Fitting a minibinder to a Flavobacterium DUF2750 protein

The surface this binder covers, on a DUF2750 domain-containing protein from Flavobacterium, is made mostly of loops around a short stretch of strand. It offers a cluster of acidic side chains, several polar amides, and nonpolar footholds on tyrosine, proline and leucine.

The target sequence is: MKDDIQIIQRHQEFIKTICQTEKIYTLAKEEYYSLSYTNNYQDEEGNPIQLLCVWSQKKYAQTCQDDEWASYQIEEIDLVDFIENWCIGLDSDAMMAGVEFDQNLYGYEADPLELILEIIEYLKIIKKELKLSHYKNLNDLSQKIKEVLD

The starting design, a 66-residue helical minibinder, is: SELEELLAMSEGELRKYFNRFRDRVLEEFQGKLSKEERQELYRILRQIKDILFELHEEYQALLAQQ

The binder meets the target with its second and third helices. All structures and binding outcomes here are computed predictions, not measurements. Each step makes a change to the reference, the best design so far, and the change carries forward only if it improves on that design.

Does Asp23Asn improve binding, or is it a liability? It is a predicted liability. In the binder's second helix, Asp23 hydrogen bonds to target Ser36 and rests against both Ser36 and Tyr37. Asparagine is nearly the same shape, yet the variant cannot be placed reliably on the target. A charged carboxylate may be the better partner for the serine hydroxyl.

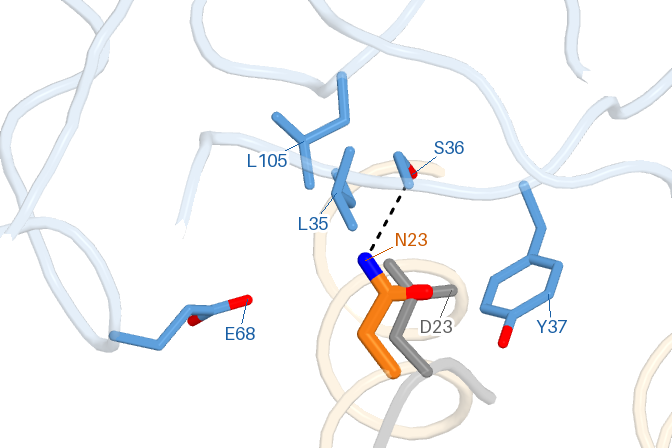
Asp23Asn, with the old side chain in gray, the new one in orange, and target residues including Ser36 and Tyr37 in blue. Only one of the repeated predictions is pictured each time, with dashes for its possible hydrogen bonds; some don't hold up in repeat predictions, and the text doesn't count them.

Could Gln39Met boost the binder's affinity for the target? No, predicted binding falls. Gln39, in the third helix, hydrogen bonds to the backbone of target Glu45 and to target Asn47, which it also lies against. Methionine has similar reach but lacks the amide that makes those bonds, which may be why the binding arrangement becomes uncertain.

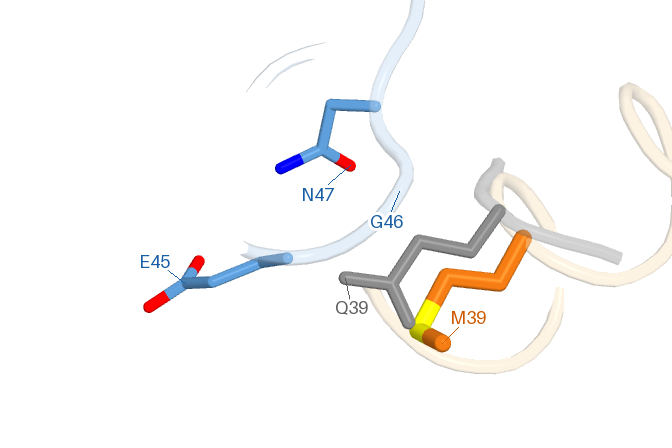
Gln39Met, laid onto the earlier design's pose, with target Glu45, Gly46 and Asn47.

After Leu26Ile, does the binder hold the target more or less tightly? Less tightly, by the prediction. Leu26 nestles against target Tyr37 and Pro48, a small nonpolar patch. Isoleucine is just as hydrophobic but branches closer to the backbone, so it may fit differently. No dependable complex emerges to confirm that.

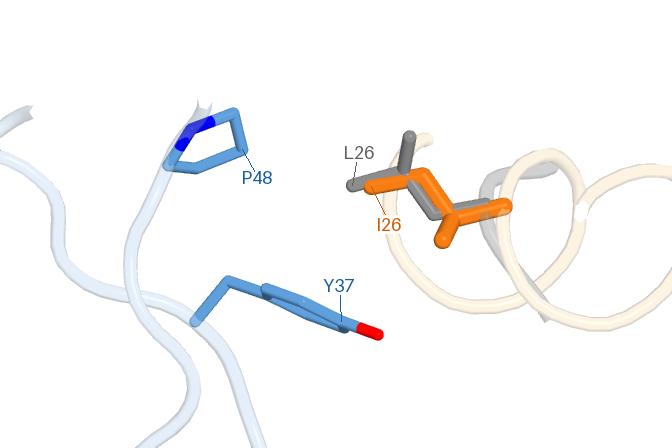
Leu26Ile beside target Tyr37 and Pro48.

Is Lys16Tyr a help to binding or a liability? It is modelled as a liability. Lys16 forms a salt bridge with target Asp66, hydrogen bonds to the backbone of target Gln103, and lies along the neighbouring Asn104 and Leu105. With tyrosine, the binder's placement is unclear. A stiff, neutral ring is probably a poor substitute for a flexible positive chain beside an acidic loop.

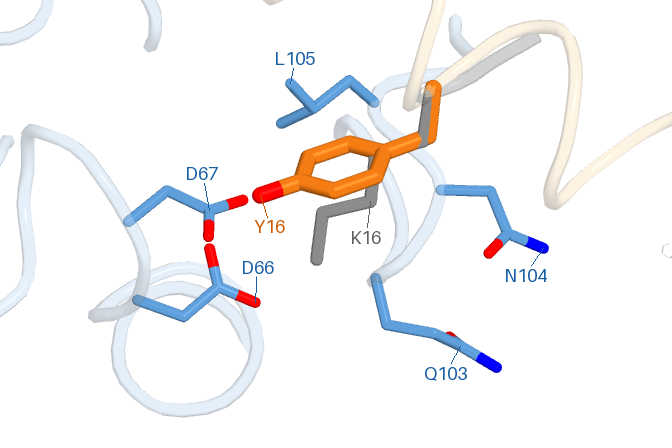
Lys16Tyr, laid onto the earlier design's pose, with target Asp66, Asp67, Gln103, Asn104 and Leu105.

Could Tyr42His strengthen binding? No, it is expected to weaken it. The ring of Tyr42 leans from the third helix onto target Asn47 and Pro48, and aromatic rings often pair well with proline. The smaller, more polar histidine may cover that surface less well, though the variant's structure is too uncertain to tell.

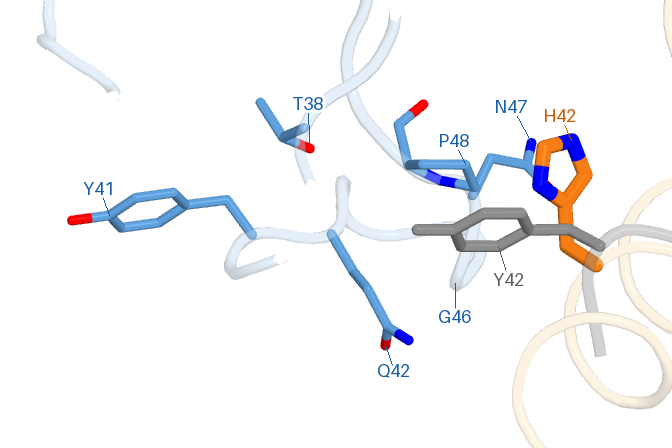
Tyr42His among target residues including Tyr41, Asn47 and Pro48.

With Asn19Val, is binding tighter or looser? Far tighter, in the prediction, and this design becomes the reference. Asn19 only grazes target Asn39 and Leu105, whereas valine settles against Leu105. The likely gain is a nonpolar contact in the middle of the interface, replacing an amide that had no steady hydrogen bond to the target.

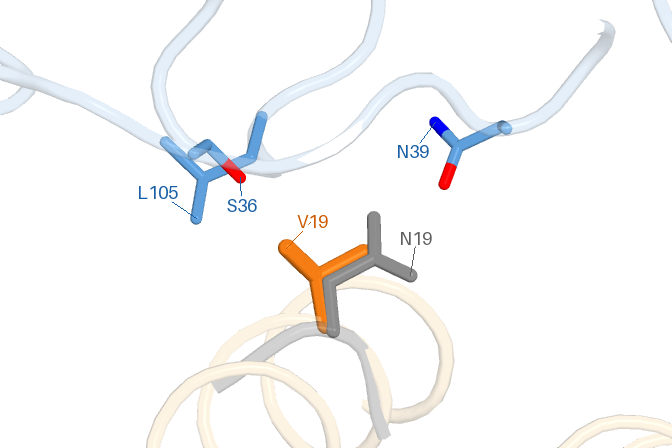
Asn19Val with target Ser36, Asn39 and Leu105.

Does Glu13Gln help binding or hurt it? It hurts predicted binding. Either side chain merely brushes target Asn104, and the differences appear elsewhere. Binder Arg22 gains a hydrogen bond to the backbone of target Thr38, and binder Lys35 comes to rest on target Glu45, but binder Asp23 and Leu26 lose their packing against target Tyr37 and Pro48, respectively. Removing the charge may subtly shift how the binder sits.

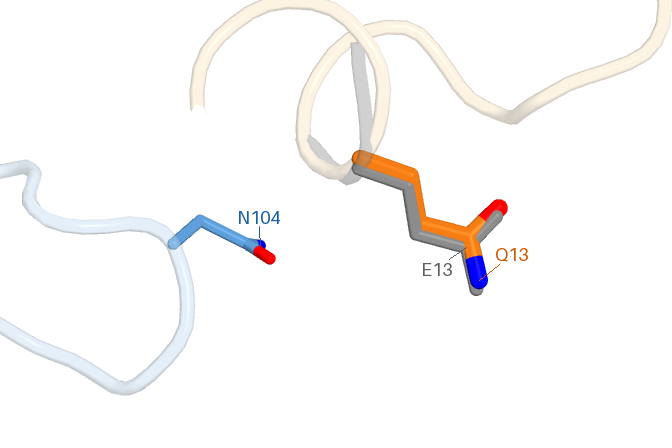
Glu13Gln near target Asn104.

Could Leu26Ile raise affinity now that Val19 is present? No, computed binding stays about level, and the reference keeps leucine. Isoleucine holds on to target Tyr37 but loses Pro48. Binder Gln30 gains a hydrogen bond to Tyr37, while binder Asp23 stops packing against it. This change was harmful in the starting design, so Val19 may make the interface more forgiving here.

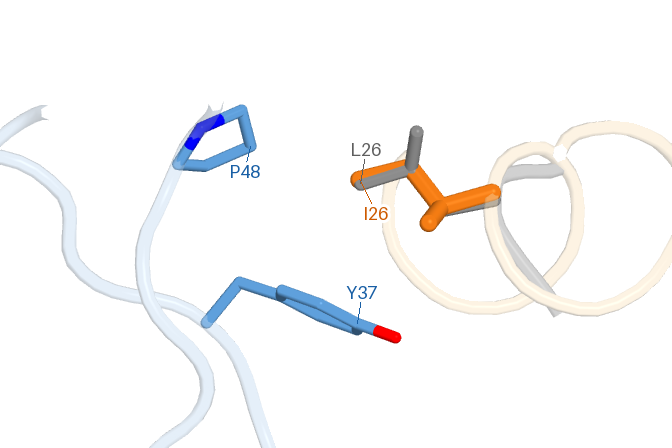
Leu26Ile with target Tyr37 and Pro48.

After Glu11Trp, does the binder grip more or less firmly? Far less firmly, the prediction says. Glu11 has no lasting contact with the target, and tryptophan only skims target Tyr106, so the large ring finds little to pack against. Binder Arg22 gains a hydrogen bond to the target's Thr38 backbone, while binder Asp23 and Leu26 slip off target Tyr37 and Pro48. Similar shifts accompanied the smaller loss with Glu13Gln, so they do not fully explain this one.

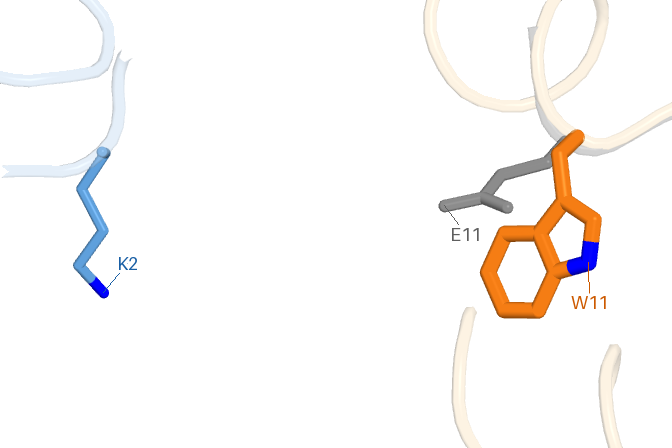
Glu11Trp with target Lys2.

Does Lys16Arg improve binding or set it back? It sets predicted binding back. Arginine keeps the lysine's contacts with target Asp66, Gln103, Asn104 and Leu105, and adds a salt bridge to target Asp67. The contacts do not explain the loss, a reminder that an added salt bridge need not make a better design.

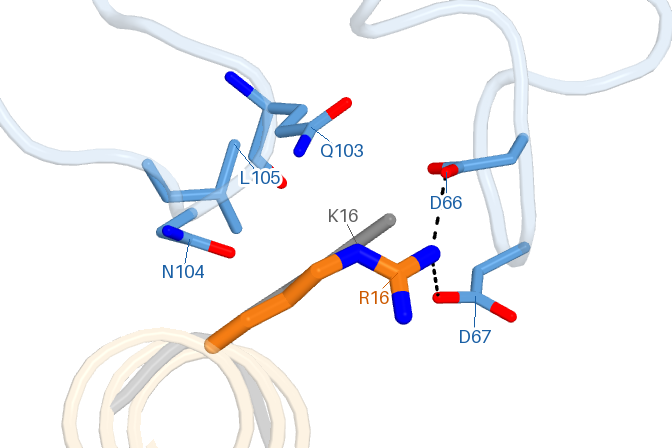
Lys16Arg with target Asp66, Asp67, Gln103, Asn104 and Leu105.

Could Lys16His boost affinity? No, modelled binding drops. Histidine retains the backbone bond to target Gln103 and the packing against Asn104 and Leu105, but trades the salt bridge for hydrogen bonds to target Asp66 and Asp67. Binder Arg20 also gains a hydrogen bond to the backbone of target Cys64. In this reference, those bonds may not make up for the lost charge pairing.

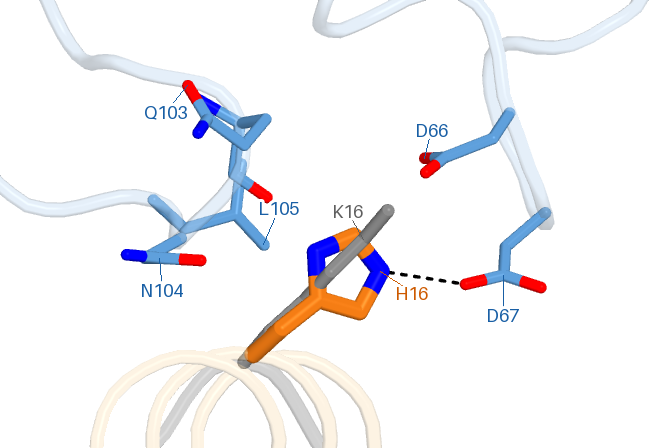
Lys16His with target Asp66, Asp67, Gln103, Asn104 and Leu105.

With Asp23Asn made alongside Val19, is binding stronger or weaker? It is predicted to be far weaker. The aspartate again starts out against target Ser36 and Tyr37, and the asparagine variant again has no trustworthy placement. A loss in both backgrounds suggests that the carboxylate itself matters, beyond the side chain's shape.

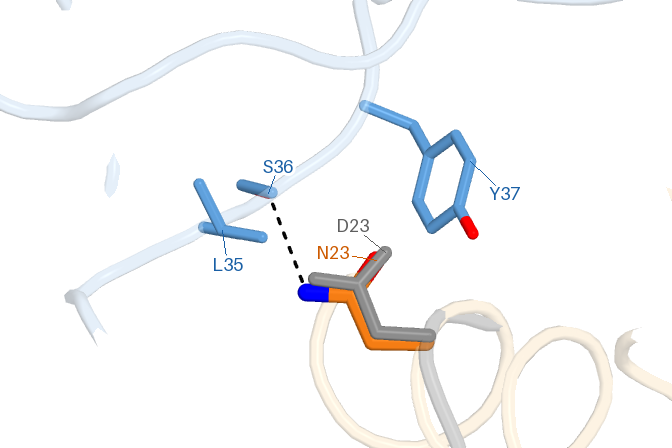
Asp23Asn beside target Leu35, Ser36 and Tyr37.

Is Arg46Gly an asset or a liability? A liability for computed binding. Arg46 reaches from the third helix to hydrogen bond with target Gln42, and glycine keeps no regular contact with the target. Glycine also tends to destabilize helices, so the cost may extend beyond the missing bond.

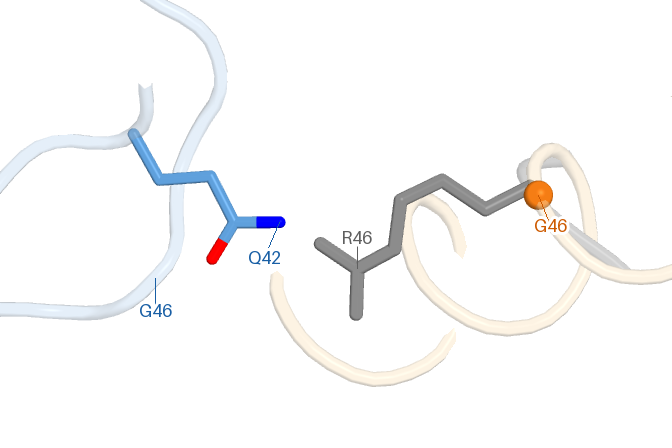
Arg46Gly with target Gln42 and Gly46.

Could Glu13Asn tighten the interaction? No, predicted binding falls sharply. Glu13 makes only glancing contact with target Asn104, yet the variant has no clear seat on the target. Direct contacts cannot account for that. Both amides tried here remove a negative charge, and asparagine also suits helices poorly, so glutamate may be supporting the binder's own structure.

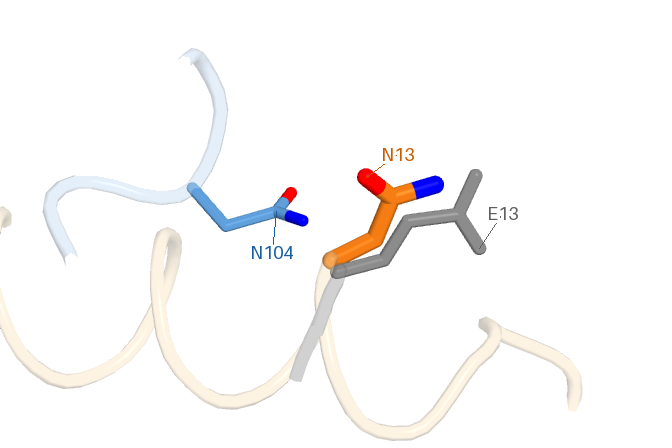
Glu13Asn near target Asn104.

After Lys35Phe, does the binder hold on more or less strongly? Much less strongly, as modelled. Lys35, in the third helix, forms a salt bridge with target Glu45. Phenylalanine offers that acidic loop residue a hydrophobic ring in place of an opposite charge, a plausible reason why no reliable complex is predicted.

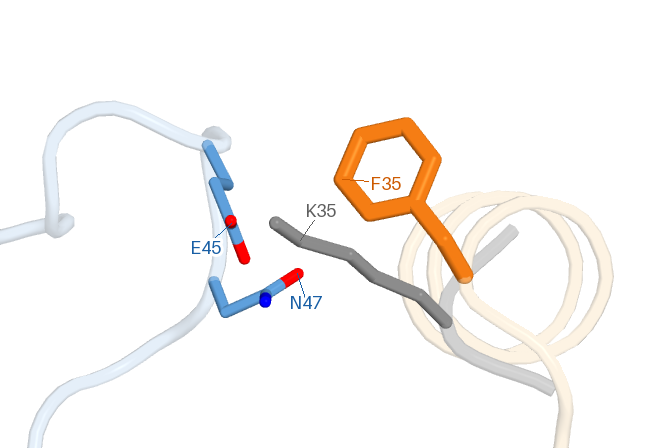
Lys35Phe with target Glu45 and Asn47.

Does Glu27Asp improve binding or impair it? Neither; it is predicted to be about neutral, and the reference keeps glutamate. Both acids hydrogen bond to target Tyr37, so this contact seems to tolerate a shorter side chain.

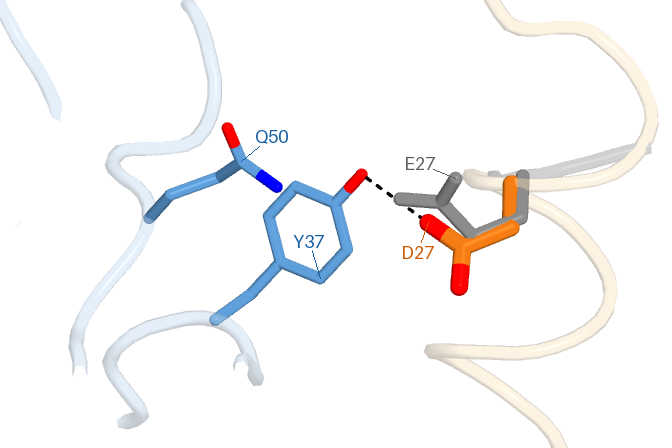
Glu27Asp with target Tyr37 and Gln50.

Could Arg15Asn boost the binder's affinity? Yes, predicted binding rises greatly, and Asn15 joins Val19 in the new reference. Arg15 lies against target Tyr106. Asparagine preserves that packing and adds a hydrogen bond to the backbone of target Asn104. Elsewhere, binder Tyr42 gains a hydrogen bond to the backbone of target Tyr41, while binder Lys16 loses its bond to target Gln103. The short amide may match the loop's backbone better than the long arginine does, letting the binder settle more favorably.

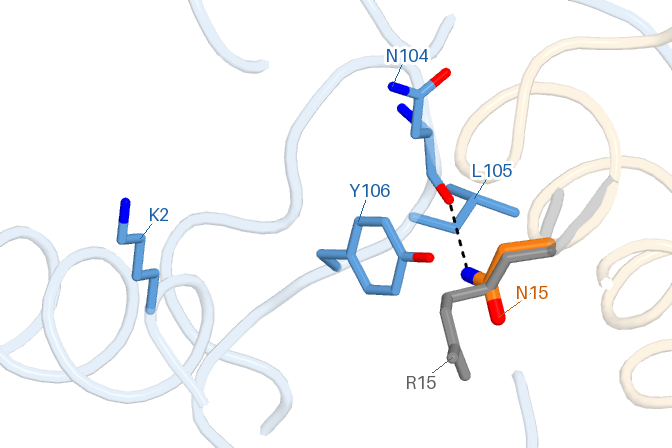
Arg15Asn with target Lys2, Asn104, Leu105 and Tyr106.

With Lys16His made next to Asn15, is binding tighter or looser? Apparently neither; computed binding is about unchanged, so lysine stays. Histidine again swaps the salt bridge for hydrogen bonds to target Asp66 and Asp67 while resting on Asn104 and Leu105, and binder Arg20 loses its salt bridge to target Glu68. This time histidine also restores the backbone bond to target Gln103 that lysine no longer makes, which may explain why a previously harmful change now breaks even.

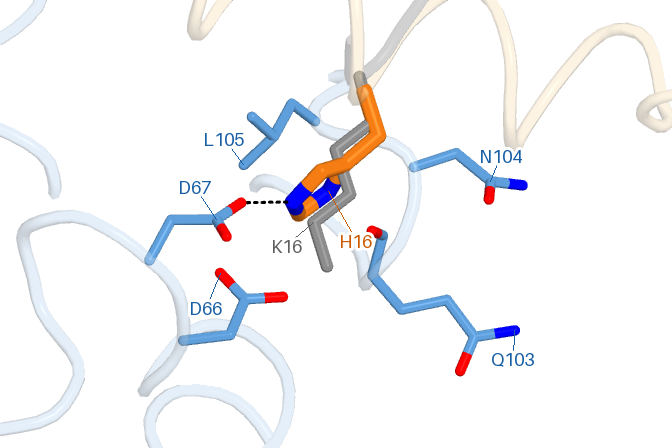
Lys16His among target Asp66, Asp67, Gln103, Asn104 and Leu105.

The best design overall is Asn19Val + Arg15Asn, with a confidently modelled interface and far better predicted binding than the start. Its sequence is: SELEELLAMSEGELNKYFVRFRDRVLEEFQGKLSKEERQELYRILRQIKDILFELHEEYQALLAQQ

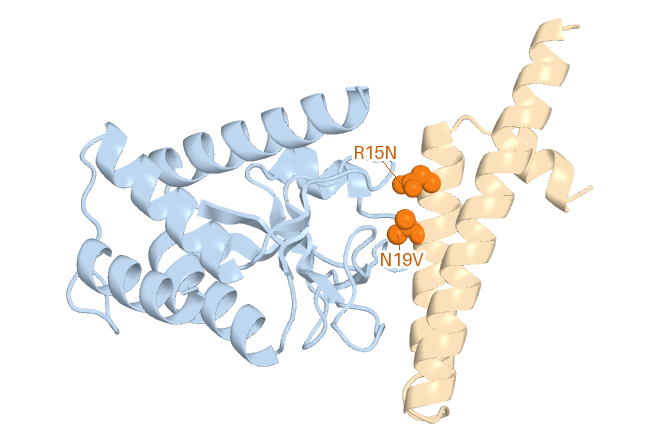
The final complex, with the target in pale blue, the binder in pale orange, and binder Asn15 and Val19 as orange spheres.

Against this target, the predictions favor compact side chains where the second helix meets the loop from target Asn104 to Tyr106: a nonpolar valine at binder position 19 for Leu105, and an asparagine at 15 that bonds to the loop's backbone. They also favor aspartate at 23 for target Ser36, leucine at 26 for target Tyr37 and Pro48, and lysine at 16 for target Asp66, although isoleucine at 26 and histidine at 16 each break even in an improved background. Either acid serves at 27. Binder Arg20 and Arg24 pair with the target's acidic Asp66 to Glu68 loop, and binder Arg22 and Arg38 bond to target Tyr37, but these arginines were never changed, so their importance is inferred from contacts alone.

Along the third helix, the predictions favor a positive Lys35 for target Glu45, the amide of Gln39 for the target's Glu45 backbone and Asn47, the ring of Tyr42 over target Pro48, and Arg46 reaching target Gln42. They argue against replacing these polar partners with hydrophobic side chains or glycine, shrinking Tyr42 to histidine, turning the acids at binder positions 13 and 23 into amides, or putting tyrosine or arginine at 16. Even the edge of the interface needs care, since tryptophan at binder position 11 makes little contact and carries a large predicted cost.